Side-chain substitutions in a minibinder against a bacterial MaoC-like domain-containing protein

The site on this MaoC-like domain-containing protein posed a mixed chemical problem. Much of it was a helical surface of small or nonpolar side chains, with little to offer a hydrogen-bonding partner, while acidic residues and an arginine lay around its edges. A binder had to cover the nonpolar surface and also accommodate those charges. No affinity was measured for this account: all structures and binding outcomes are computed predictions.

Target sequence: MIAQNRSYENIEVGEEASFSHVIGDSEVAAFAVLTGDCNPLHMDPEYAAATQFGGRIAHGMLVASYFSTLIGMYLPGRRAVILSQEVRYAKPVRPGERITFKGRVRRKTESLRLLDMDTNAVNEAGDEVIRGRSQVMVLP

Starting binder sequence: GLMSRSSLESFMRFLRKAAKASTSEDMRENLARYVASRLSDYSDAPLQRAKQNLMDSVDDEDAFSAAADEILDLLEAL

The 78-residue binder met the site mainly through its first two helices. Each variant was compared with the parent, meaning the best design at that point. All substitutions were in the binder, and target residues are identified as such.

1. S10P and R38P placed a proline in each interface helix. S10 had rested against target P45, and R38 had formed a salt bridge with target D44. Predicted binding was reduced, and the variant had no reliable bound arrangement. Proline lacks the backbone NH that a helix uses for hydrogen bonding, so distortion of either helix may have added to the removal of the charge pair.

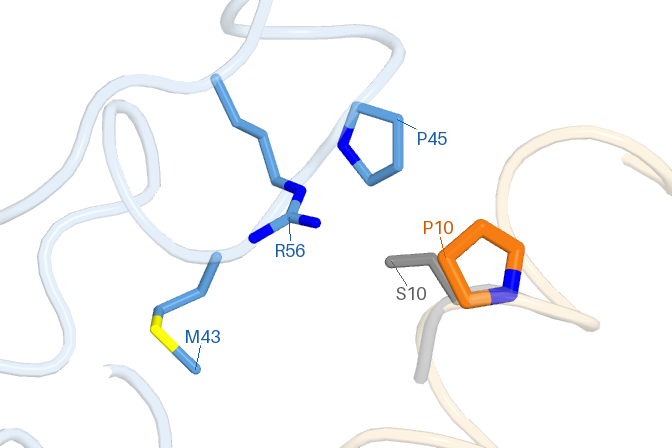
S10P is shown with target M43, P45 and R56, with the old side chain gray, the new one orange and target residues blue, as in all the close-ups. Dashes in these pictures mark polar contacts in a single prediction; the text goes by what most predictions agree on, which may be fewer bonds.

2. S6G and F14A shortened two side chains of helix 1. S6 had only grazed target P45, whereas F14 had lain against target A29 and M43. The pair was predicted to impair binding, and no convincing complex emerged. Removing the ring probably left nonpolar surface uncovered, although the flexibility of glycine could also have loosened the helix.

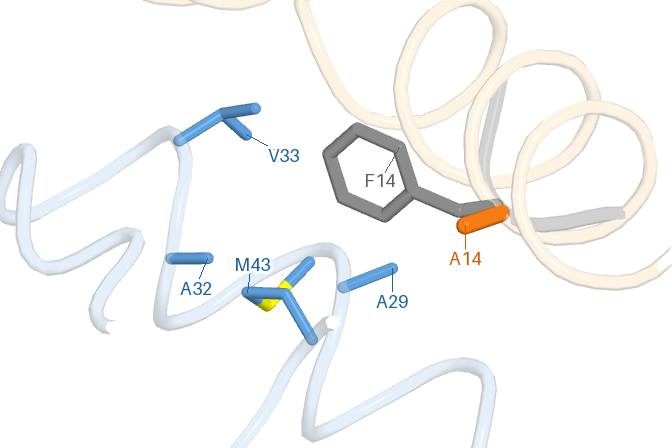
F14A is shown with target A29, A32, V33 and M43, with the variant laid onto the earlier design's pose.

3. F14M replaced the ring next to target A29 and M43 with a flexible chain, and K17V replaced a lysine that paired with target D25 and touched target S26. This variant was expected to be a weaker binder, and its placement was uncertain. Methionine is nonpolar but lacks the broad, rigid face of phenylalanine, while valine is short and poorly suited to helices. Either could have been responsible.

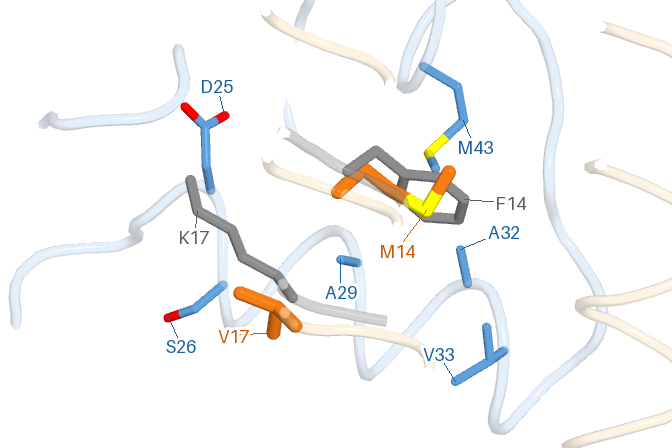
F14M and K17V are shown with target D25, S26, A29, A32, V33 and M43.

4. K17Y was combined with N30I. K17 had contacted target D25 and S26, and N30 in helix 2 had hydrogen-bonded to the backbone of target V33 while lying against that residue and target G36. Together the substitutions were predicted to be harmful, with no dependable binding geometry. Isoleucine cannot make the side-chain hydrogen bond of asparagine, which may have helped to locate helix 2, but the bulky tyrosine could also have contributed.

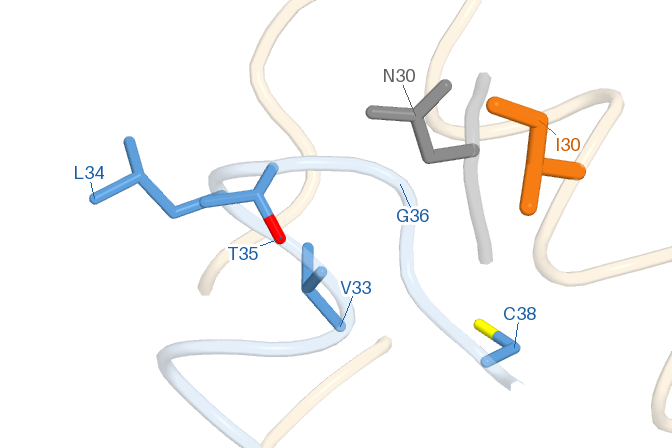
N30I is shown with target V33, L34, T35, G36 and C38.

5. S4Q lengthened a loop residue that hydrogen-bonded to target E46, and Y34K replaced a ring that sat against target C38 and M43. Predicted binding was reduced. The complex was too uncertain for new contacts to be assigned, but a charged lysine was plausibly a poor match for those sulfur-containing, largely nonpolar side chains.

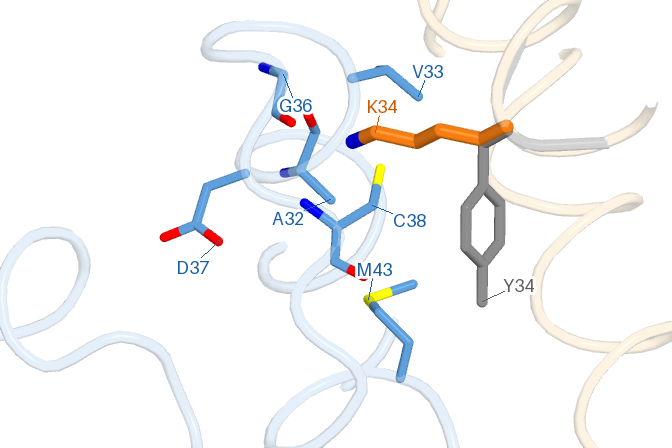
Y34K is shown with target A32, V33, G36, D37, C38 and M43, with the variant laid onto the earlier design's pose.

6. L31P and R38Q both altered helix 2, where L31 had touched target V33 and R38 had paired with target D44. The combination was predicted to be damaging, and the binder found no well-defined position. A proline within the helix may have disturbed its shape, and neutral glutamine could not have reproduced the salt bridge.

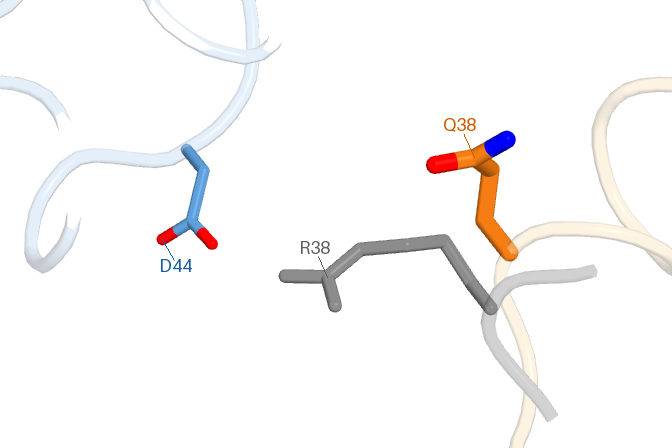
R38Q is shown with target D44, with the variant laid onto the earlier design's pose.

7. K17E reversed the charge beside target D25 and S26, while L31E put an acid in place of the leucine on target V33. A weaker binder was expected, and no trustworthy complex was obtained. In the parent's arrangement, one carboxylate would have approached another acid and the other a nonpolar side chain, both likely to be unfavorable.

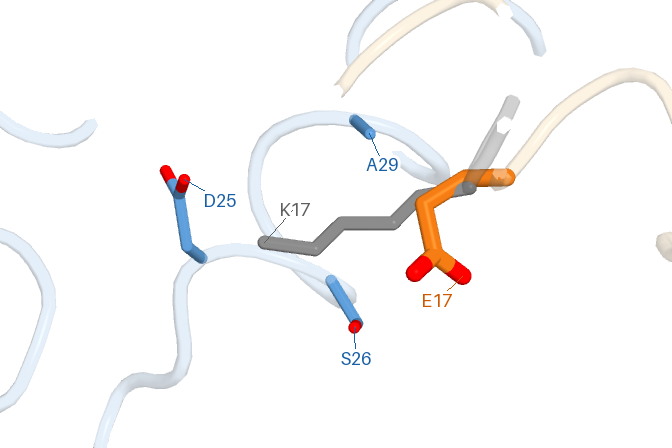
K17E is shown with target D25, S26 and A29, with the variant laid onto the earlier design's pose.

8. F14Q and Y34P replaced the rings that flanked target M43, of which F14 also contacted target A29 and Y34 target C38. These changes were predicted to impair binding and left the docking unresolved. Polar glutamine probably covered the nonpolar patch poorly, and proline may have bent helix 2.

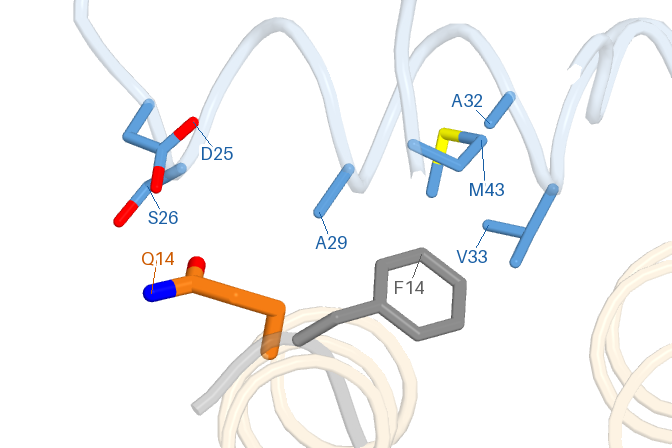
F14Q is shown with target D25, S26, A29, A32, V33 and M43, with the variant laid onto the earlier design's pose.

9. A18K enlarged a residue that just reached target A29 and V33, and M27L reshaped one that lay on target V33 and L34. Predicted binding was reduced, without a credible bound structure. A long, charged side chain may not have fitted where alanine faced the target helix. The switch to leucine was chemically mild, but it was not examined alone and could not be assumed innocuous.

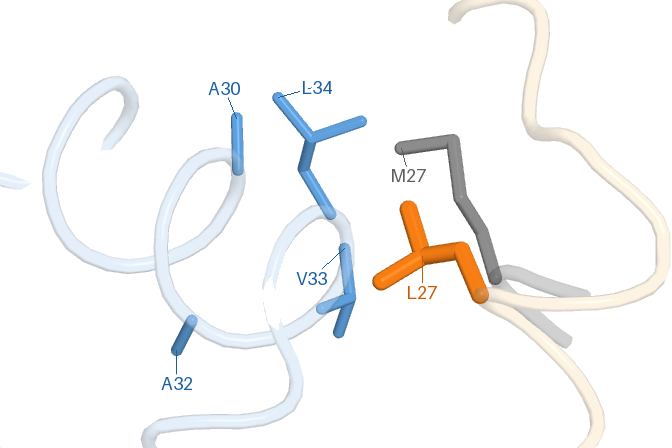
M27L is shown with target A30, A32, V33 and L34, with the variant laid onto the earlier design's pose.

10. S4R and S7N replaced serines that hydrogen-bonded to target E46 and D44, respectively. The pair was predicted to be tolerated, with binding about the same, and the parent was retained. R4 lay against target E46 without forming a salt bridge. N7 kept the bond to target D44, touched target E46 and hydrogen-bonded to its backbone. This edge of the interface apparently accepted different polar side chains with little net effect.

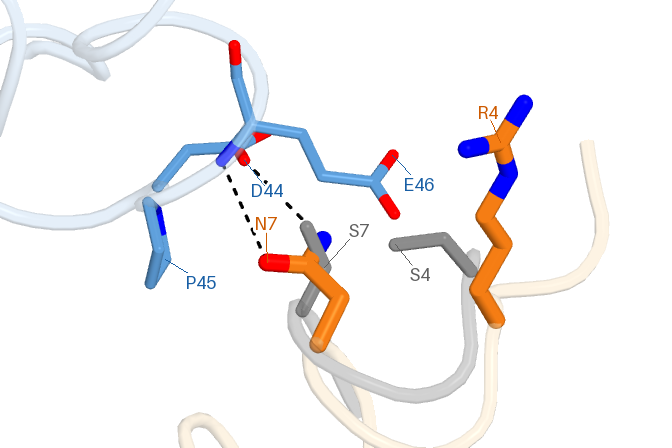
S7N and S4R are shown with target D44, P45 and E46.

11. Y34A trimmed the ring on target C38 and M43, and R38N neutralized the partner of target D44. The variant was expected to be a weaker binder and could not be placed with confidence. Helix 2 had probably given up both nonpolar coverage and electrostatic attraction, in unknown proportions.

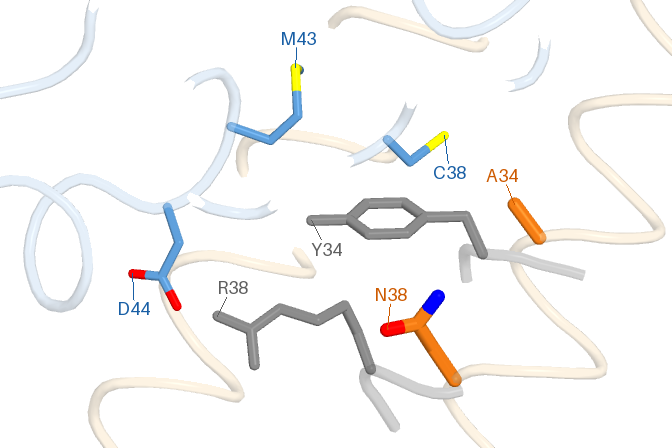
Y34A and R38N are shown with target C38, M43 and D44.

12. S10Y enlarged the serine beside target P45, and M12K changed a residue with no persistent target contact. Predicted binding was improved, and this variant became the parent. Y10 spread across target M43, P45 and R56 and hydrogen-bonded to that arginine, while K12 remained off the interface. The tyrosine was therefore the likelier cause, offering a ring for the nonpolar surface and a hydroxyl for its polar border, although it was not tested alone. The gain came even though K17 lost its salt bridge with target D25 and Y34 its contact with target M43.

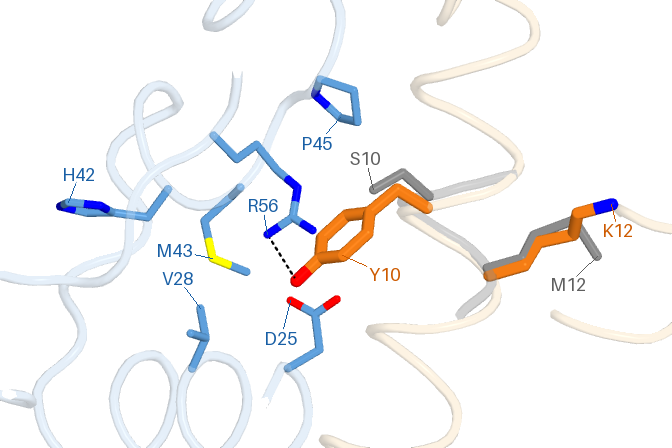
S10Y and M12K are shown with target D25, V28, H42, M43, P45 and R56.

13. K17E and Y34L were made in the new parent, where K17 rested on target S26 and Y34 on target C38. They were predicted to be harmful. E17 only brushed target S26 and A29, whereas L34 still reached target C38. Elsewhere, S7 lost its hydrogen bonds to target D44 and the backbone of target E46, although it now leaned on the latter, and R38 packed against target D44. Repulsion between E17 and target D25, or the smaller side chain at position 34, may have shifted the binder.

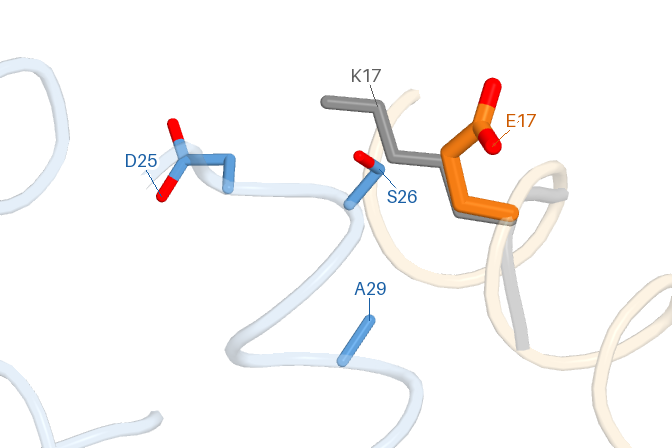
K17E is shown with target D25, S26 and A29.

14. Y10G removed the side chain that contacted target M43, P45 and R56, and K17D replaced the lysine on target S26. Predicted binding was reduced. G10 scarcely reached target P45, D17 stayed against target S26, and S7 exchanged its hydrogen bond to the backbone of target E46 for one to the side chain. The missing tyrosine contacts offered a straightforward explanation, though an acid near target D25 may also have cost something.

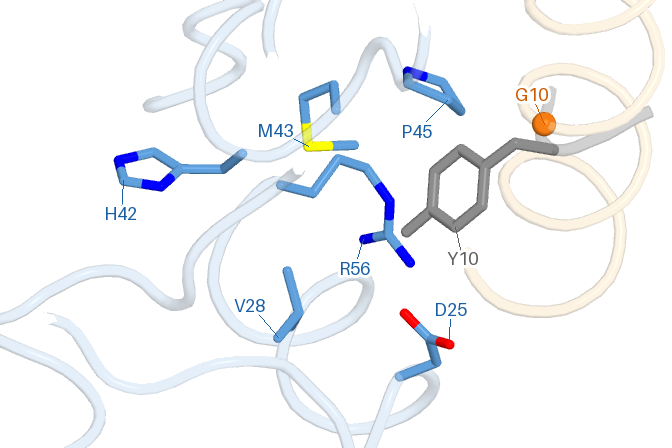
Y10G is shown with target D25, V28, H42, M43, P45 and R56.

15. R13K changed an arginine that lay close to the like charge of target R56, and A18G shrank a residue in marginal contact with target A29 and V33. The pair was predicted to be advantageous and was carried forward. K13 formed a salt bridge with target D25, and G18 only skimmed target V33. F14 extended its contacts to target A32 and V33, and K17 hydrogen-bonded to target S26. The lysine appeared to have traded repulsion for attraction, while removing the methyl group may have let helix 1 settle closer.

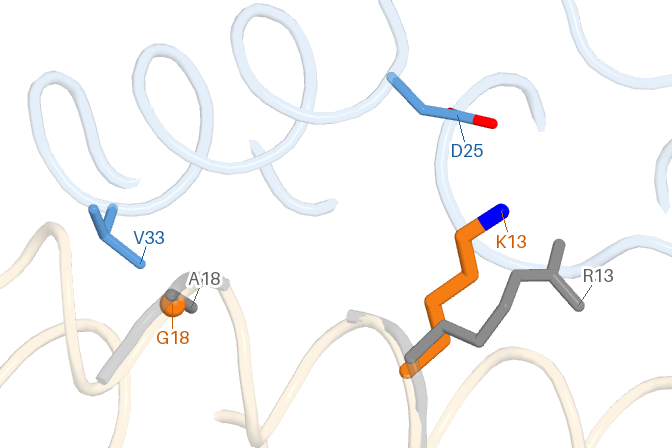
A18G and R13K are shown with target D25 and V33.

16. S6E changed a serine at the fringe of target P45 and E46, and F14L replaced the ring that now covered target A29, A32, V33 and M43. Predicted binding was greatly reduced. E6 lay against target P45, and L14 kept target A29 and M43 but no longer reached target A32 or V33. As with the other replacements of F14, nonpolar coverage probably suffered. The new acid near target E46 could have deepened the loss.

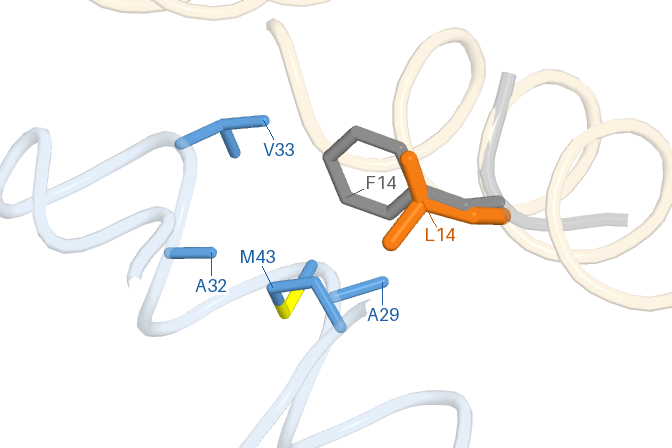
F14L is shown with target A29, A32, V33 and M43.

17. K17L replaced the lysine that hydrogen-bonded to target S26, and D44S changed the binder's own D44, a loop residue without lasting target contact. The variant was expected to be a stronger binder and became the parent. L17 lay against target D25 and A29, K13 added close packing to its salt bridge with target D25, and S44 stayed away from the target. With K13 already paired to that acid, a helix-compatible nonpolar residue may have served better at position 17. The earlier valine and tyrosine differed in shape, background and accompanying substitution, so they did not contradict this reading. An indirect effect of D44S remained possible.

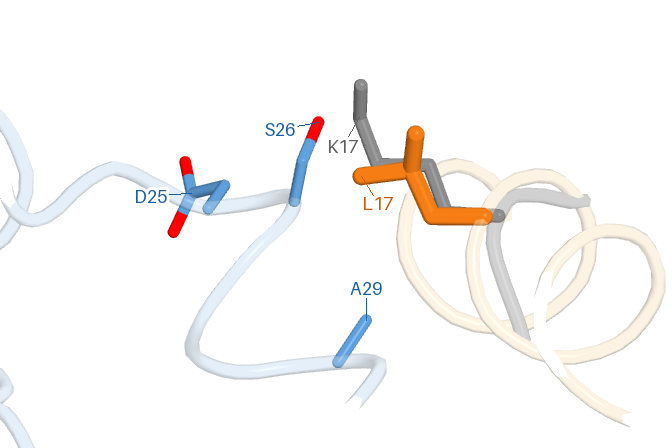
K17L is shown with target D25, S26 and A29.

Variant 17 was the best design overall, carrying S10Y, M12K, R13K, K17L, A18G and D44S. It was predicted to bind far better than the starting design, and its interface was modelled with confidence.

Final binder sequence: GLMSRSSLEYFKKFLRLGAKASTSEDMRENLARYVASRLSDYSSAPLQRAKQNLMDSVDDEDAFSAAADEILDLLEAL

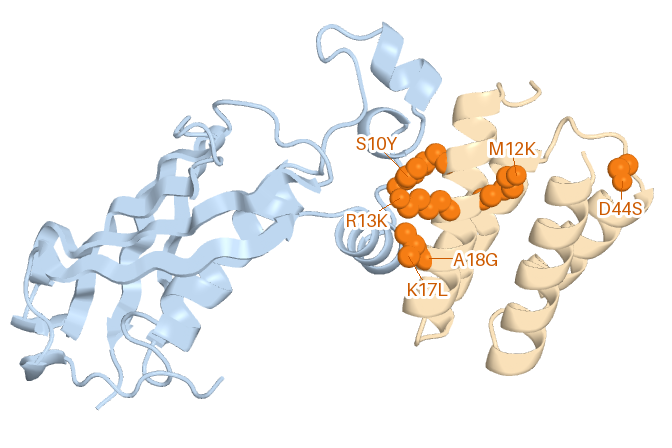
The whole final complex is shown with the target pale blue, the binder pale orange and the side chains that differ from the start as orange spheres.

Because substitutions came in pairs, preferences at single positions remained inferences. The predictions favored aromatic coverage at the center of the site: phenylalanine at binder position 14 over target A29, A32, V33 and M43, and tyrosine at position 10 over target M43 and P45, where it also hydrogen-bonded to target D25 and R56 in the final model. Nonpolar contacts from L17, A21, M27 and L31 covered the target helix, Y34 covered target C38, and position 18 appeared to need a very small residue. Around this core, the predictions favored lysine at 13 for target D25, arginine at 38 for target D44, asparagine at 30 for the backbone of target V33, and polar residues at 4 and 7 for target E46 and D44. They disfavored variants with prolines in the interface helices, acids at 17, charges at 18, 31 or 34, or replacement of the rings at 10, 14 and 34.